Student: A tryptophan, one of a nearby pair, marks this helical site on the bacterial TrpR-like protein YerC/YecD. What does a minibinder place against it?

The target sequence is: MNPSLERQLLRTFAQMIDDLESPKEIEIFFKDFFDQDELAKYVKRLAVAYWLKKGRDKENIQKNLQATPKEISKAQKSLKKEGVSLALKKIEAEEWASVWAKRIKKFSK

The starting binder is: SPFPFASEEEFVRFFKRRAGPGLGPEESRAFEALIRELYREIRALPDNAQQDAVLTRVLRRSQ

The predicted pose of the binder on its target:
């Protein structure tokens, strides 16, 4: 494929994702568009990267996420990449928000 | 969009109206302390867009 066309197709894909403004819409698209194995692979890769960033040991990650040493090595190398770092900051923000929401909900009936 | 609250007191009043009316005195004080802690953590973020985004996430999840 022509490299210029590949870059344009990537930008089109990213713009389409940006236009899907809810997690529910994005999940519907992902489940319908990706094969189950494809989706599972990418979801796991991001989770492994996040657990590595949080300081979990590799044996714990292998057991709980059912990740191979190859998958963990790939995720480890990706931690310094700007796009992965950005994604992990977003995940951390969501975890922070979930903790606060739970604390607040204890007072709501 | 910019962070919608001008003061900690305005922020606390907002949360009390949504969640606090059925609380006894001790629970109300604890709730206020919790919300003031939240306010300070949010306002410590570098800019208003980040502060609003984080607040929005908390509100969405606390429904």
């Amino acid at each position: 494929m022509n490299p210029s066309l590949e870059r344009q197709l990537l930008r089109t894909f990213a713009q389409m994702i940006d236009d899907l403004e809810s997690p529910k819409e994005i999940e519907i698209f992902f489940k319908d568009f990706f094969d189950q194995d494809e989706l599972a692979k990418y979801v796991k890769r991001l989770a492994v990267a996040y657990w590595l960033k949080k300081g979990r040991d590799k044996e714990n990650i292998q057991k709980n996420l059912q990740a191979t040493p190859k998958e963990i090595s790939k995720a480890q190398k990706s931690l310094k990449k700007e796009g992965v770092s950005l994604a992990l900051k977003k995940i951390e923000a969501e975890e922070w928000a979930s903790v606060w929401a739970k604390r607040i909900k204890k007072f709501s009936k | 969009s910019p962070f919608p609250f001008a003061s900690e007191e305005e922020f606390v009043r907002f949360f009390k109206r949504r969640a606090g009316p059925g609380l006894g005195p001790e629970e109300s004080r604890a709730f206020e302390a919790l919300i003031r802690e939240l306010y300070r953590e949010i306002r410590a973020l570098p800019d208003n867009a980040q502060q609003d985004a984080v607040l929005t996430r908390v509100l969405r999840r606390s429904q």

Tutor: Binder L34, E37, L38, E41 and V58 surround that tryptophan, W100, while other binder side chains reach W96, I104 and F107. Residues numbered 90 or above are the target's, and those up to 63 are the binder's. All structures and binding effects here are computed, not measured.

Student: With the starting design as the baseline, what does A to V at position 19 do?

Tutor: Predicted affinity decreases sharply. A19, in the first helix, only grazes target F107 and S108, and the mutant has no reliable placement. There may be too little room for a branched side chain.

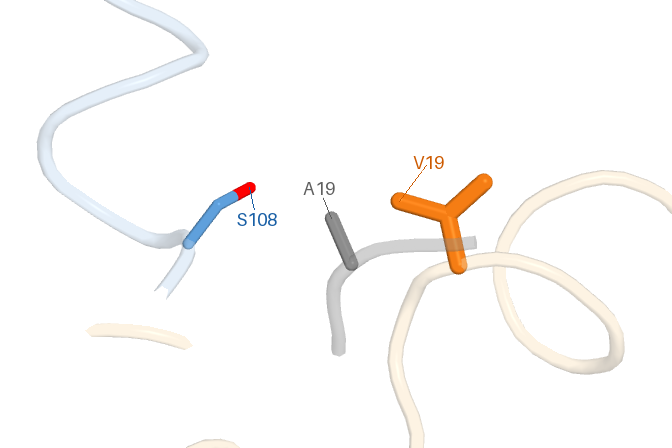
A to V at position 19 is overlaid on the baseline pose near target S108, with the old side chain gray, the new one orange and target residues blue. The close-ups each come from a single predicted structure, whose polar contacts are dashed; the text counts only contacts that most of the models share.

Student: And E to I at position 41?

Tutor: It comes out ahead in the prediction and becomes the baseline. In the second helix, E41 hydrogen-bonds to W96 and lies against W100. Isoleucine gives up the bond but touches both rings, which probably favor a hydrocarbon neighbor over a charge. Binder F31 also reaches I104, while V58 leaves W96.

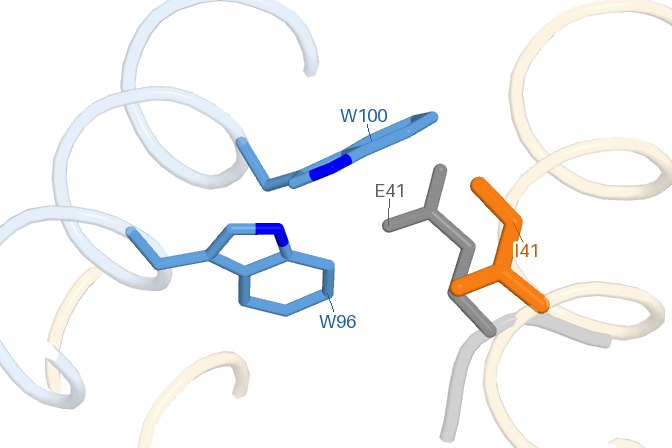
E to I at position 41 is shown with target W96 and W100.

Student: What about N to D at position 48 with V to I at position 58?

Tutor: Predicted affinity is about the same, so the baseline stays. Both sit in the third helix, where neither residue at 48 has a lasting target contact. I58 adds W96 and W100 to valine's contact with A97, so a slightly larger hydrophobe seems to fit.

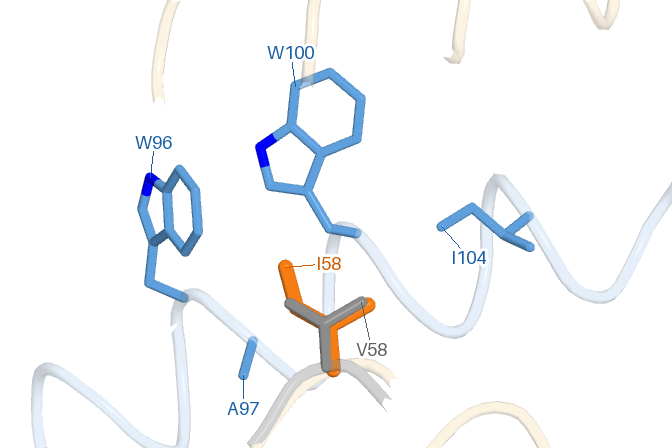
V to I at position 58 is shown with target W96, A97, W100 and I104.

Student: Suppose we combine V to A at position 54 and V to A at position 58.

Tutor: That mutant is a much poorer predicted binder, with no trustworthy pose. V54 rests on W96 and V58 on A97. Trimming both may leave this patch underfilled, though their separate effects are unknown.

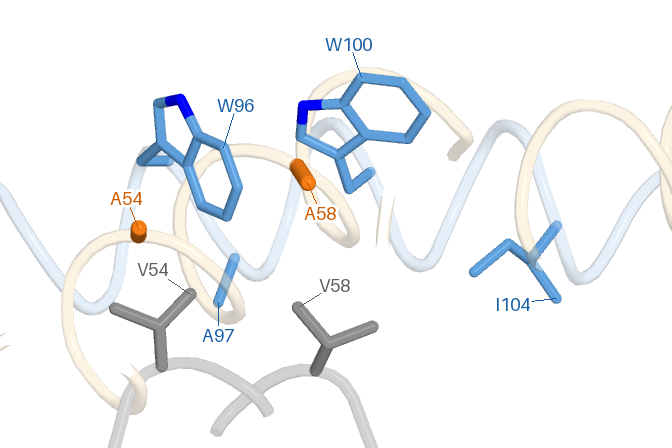
V to A at positions 54 and 58 is overlaid on the baseline pose beside target W96, A97 and W100.

Student: How does L to H at position 38 fare?

Tutor: It falls far behind in the prediction. L38 nestles against both tryptophans, whereas the mutant finds no dependable arrangement. A flat, polar ring probably cannot reproduce leucine's fit.

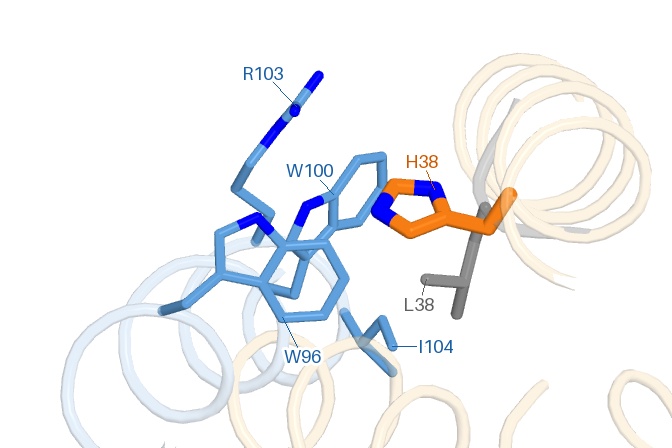
L to H at position 38 is overlaid on the baseline pose near target W96 and W100.

Student: What of R to H at position 57 plus S to I at position 62?

Tutor: Predicted affinity is lower. R57 touches A93 and forms a salt bridge with E94, despite the like charge of K90 nearby. Histidine keeps only a hydrogen bond to E94, and binder R60 loses its bridge there too. I62 extends serine's A101 contact to I104 and K105. The lost charge pairing may outweigh that, but neither substitution is isolated.

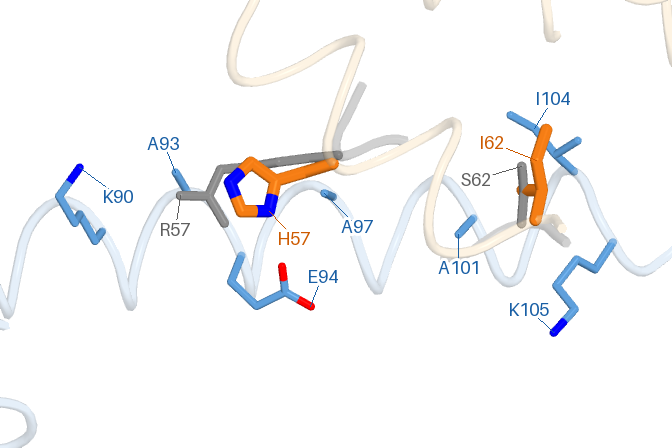
R to H at position 57 and S to I at position 62 are shown with target K90, E94, A101, I104 and K105.

Student: And V to K at position 58?

Tutor: It is predicted to be severely damaging. Valine's contact with A97 gives way to an uncertain pose, plausibly because lysine brings a long, charged chain into a nonpolar patch.

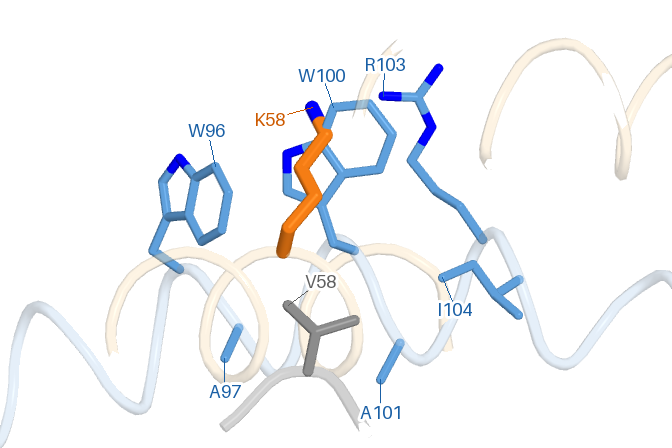
V to K at position 58 is overlaid on the baseline pose near target W96, A97 and W100.

Student: What happens with L to F at position 34?

Tutor: Predicted affinity decreases greatly. L34 spans W100, R103, I104 and F107, but phenylalanine misses F107. Binder A30 loses F107 as well, and the bridge from binder E37 to R103 breaks. The bulkier ring seems to push its neighbors away from the target.

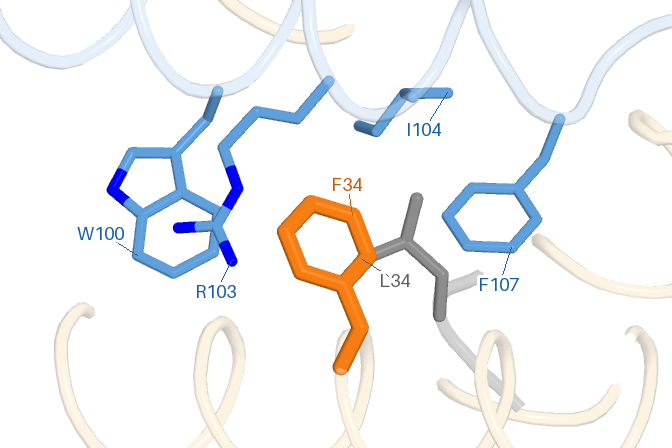
L to F at position 34 is shown with target W100, R103, I104 and F107.

Student: How about V to A at position 54 with R to N at position 61?

Tutor: This is a better predicted binder, and both substitutions enter the baseline. A54 still touches W96. N61 stays against A97 and S98, trading arginine's E94 salt bridge and S98 hydrogen bond for a hydrogen bond to E94. Binder I42 and V58 gain W96, while I41 loses it and S62 slips from A101. The shorter side chains may let the helices settle differently, but this pair cannot assign the credit.

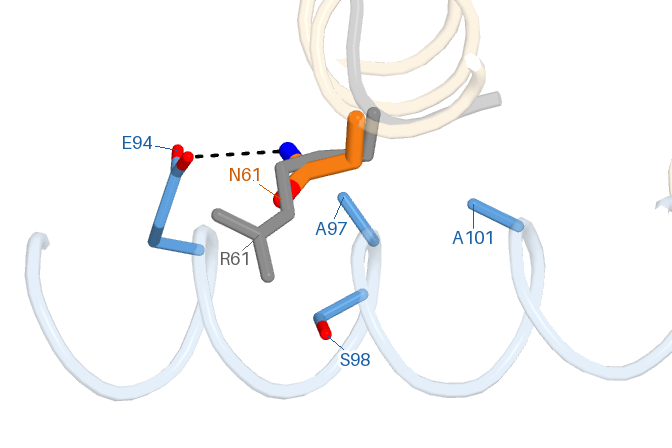
R to N at position 61 is shown with target E94, A97, S98 and A101.

Student: What do F to T at position 31 and Q to H at position 63 do together?

Tutor: They come out far behind in the prediction. F31 covers I104 and F107, and the terminal Q63 brushes K105; neither replacement holds a contact. The binder shifts, with F15 leaving I104 and L34 leaving both I104 and F107. Losing the aromatic ring is the likelier cause, though unproven.

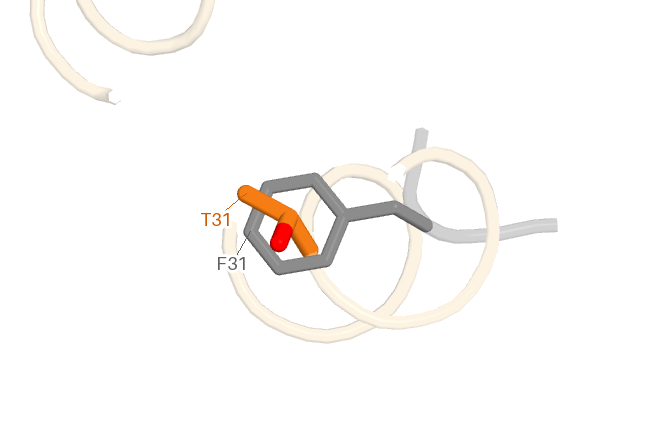
F to T at position 31 is shown with the old binder laid onto the new pose and no target residue close enough to draw.

Student: And L to I at position 38?

Tutor: Predicted affinity is much lower. Leucine's seat on W96 and W100 is replaced by no convincing pose. Isoleucine is equally hydrophobic but branches nearer the backbone, so, taken with histidine, it suggests that shape matters here.

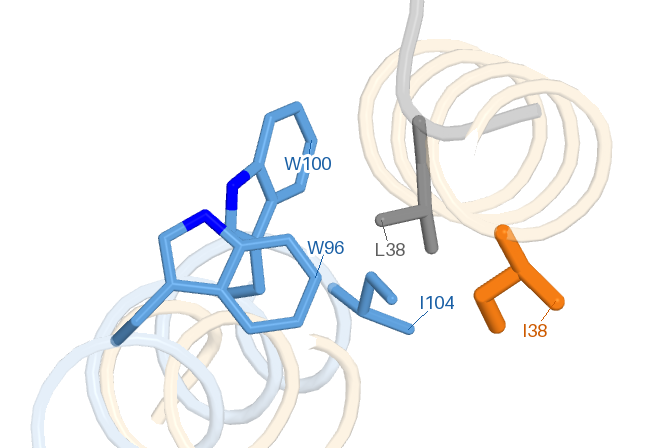
L to I at position 38 is overlaid on the baseline pose near target W96, W100 and I104.

Student: What about N to R at position 61?

Tutor: It is predicted to be very damaging. Arginine keeps A97 and S98, replaces the E94 hydrogen bond with a salt bridge, and adds a hydrogen bond to K105 involving backbone. Those contacts don't explain the drop. The comparison does isolate position 61, favoring asparagine when A54 is present.

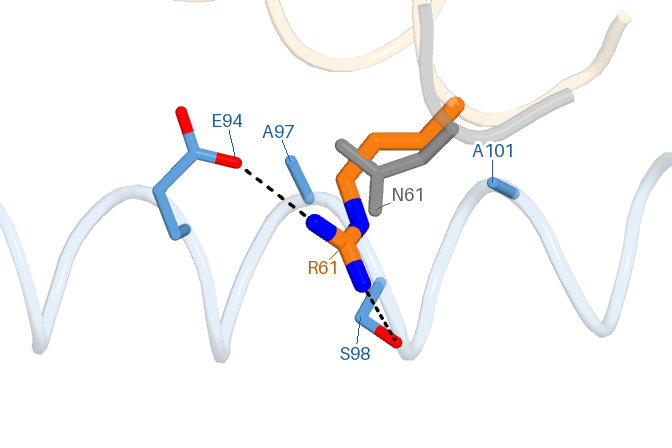
N to R at position 61 is shown with target E94, A97, S98 and A101.

Student: Suppose V to E at position 58 accompanies N to R at position 61.

Tutor: The mutant is a far poorer predicted binder and has no reliable pose. Charges replace V58, against W96 and A97, and N61, bonded to E94. Glutamate probably suits that nonpolar patch badly, but R61 alone already causes a large predicted loss.

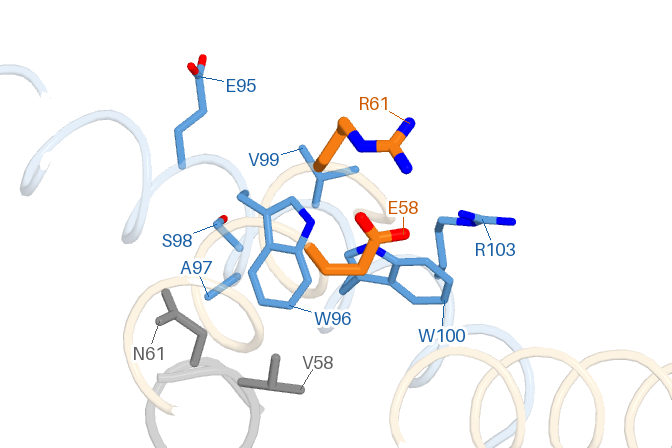
V to E at position 58 and N to R at position 61 are overlaid on the baseline pose near target W96, A97, S98 and W100.

Student: How does Q to R at position 51 fare?

Tutor: Predicted affinity increases, making this the baseline. Neither side chain at this third-helix position steadily touches the target. Binder R57 gains A97, but the contacts offer no clear explanation.

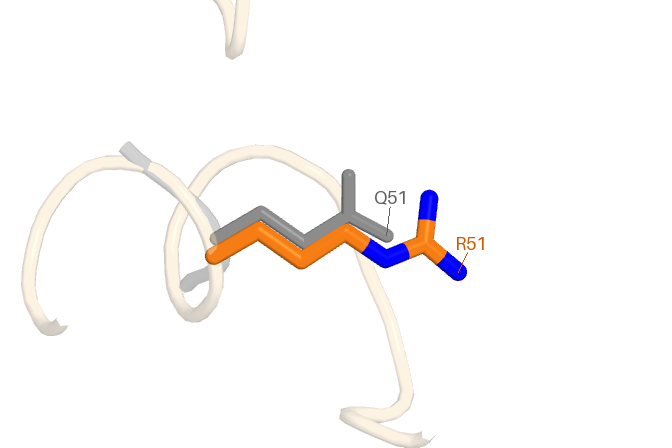
Q to R at position 51 is shown with no target residue close enough to draw.

Student: And R to E at position 57 with Q to E at position 63?

Tutor: That comes out far behind in the prediction, without a dependable pose. In the baseline, R57 lies on A93 and A97 and pairs with E94, while Q63 makes a backbone hydrogen bond with K105. E57 would plausibly repel E94, though E63 may contribute.

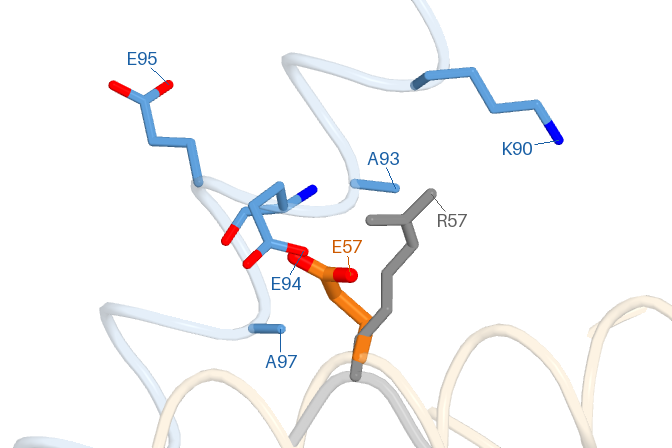
R to E at position 57 is overlaid on the baseline pose near target K90, A93, E94 and A97.

Student: What does S to T at position 62 do?

Tutor: It is predicted to be tolerated, and the baseline stays. Serine skims A101 and K105, while threonine sits against both and reaches I104. Extra contact here brings no evident benefit.

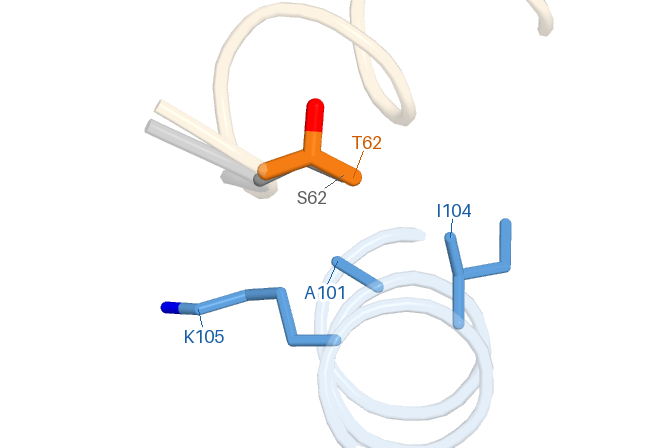
S to T at position 62 is shown with target A101, I104 and K105.

Student: And F to M at position 15?

Tutor: Predicted affinity is essentially unchanged, so F15 stays. Both side chains reach I104 from the first helix, and binder V58 gains W100. A flexible hydrophobe apparently serves as well as the ring.

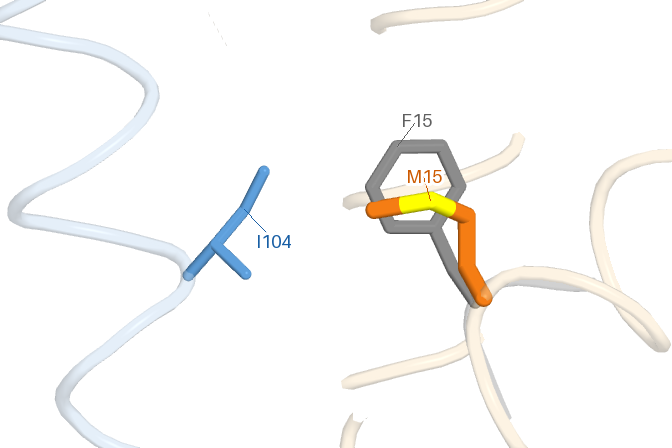
F to M at position 15 is shown with target I104.

Student: Which design is best overall?

Tutor: The one carrying I41, R51, A54 and N61. Its modelled interface is confident, and its predicted affinity is much higher than the starting design's.

Its sequence is: SPFPFASEEEFVRFFKRRAGPGLGPEESRAFEALIRELYRIIRALPDNAQRDAALTRVLRNSQ

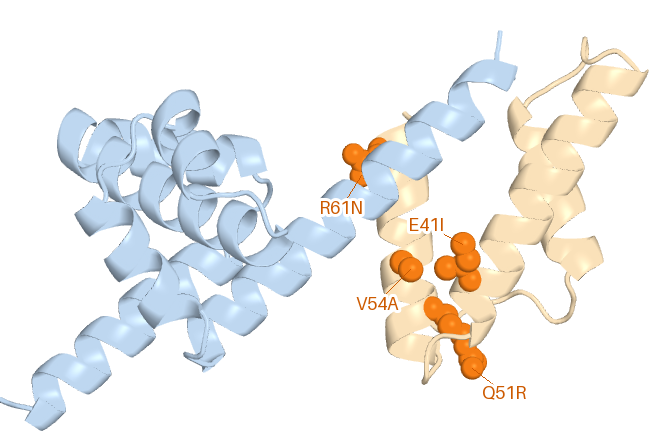
The whole final complex is shown with the target pale blue, the binder pale orange and side chains that differ from the start as orange spheres.

Student: So what does this target want from a binder?

Tutor: The predictions favor well-fitted hydrophobes along W96, W100, I104 and F107: leucines at 34 and 38, isoleucine at 41, valine or isoleucine at 58, and probably phenylalanine at 31. Around them, binder E37 pairs with R103, while R57, R60 and N61 meet E94. Arginine at 51 is favored for unclear reasons, and 15 and 62 allow some variation. The predictions argue against valine at 19, a bulky ring at 34, histidine or isoleucine at 38, charge at 58, arginine at 61 alongside A54, and probably an acid at 57.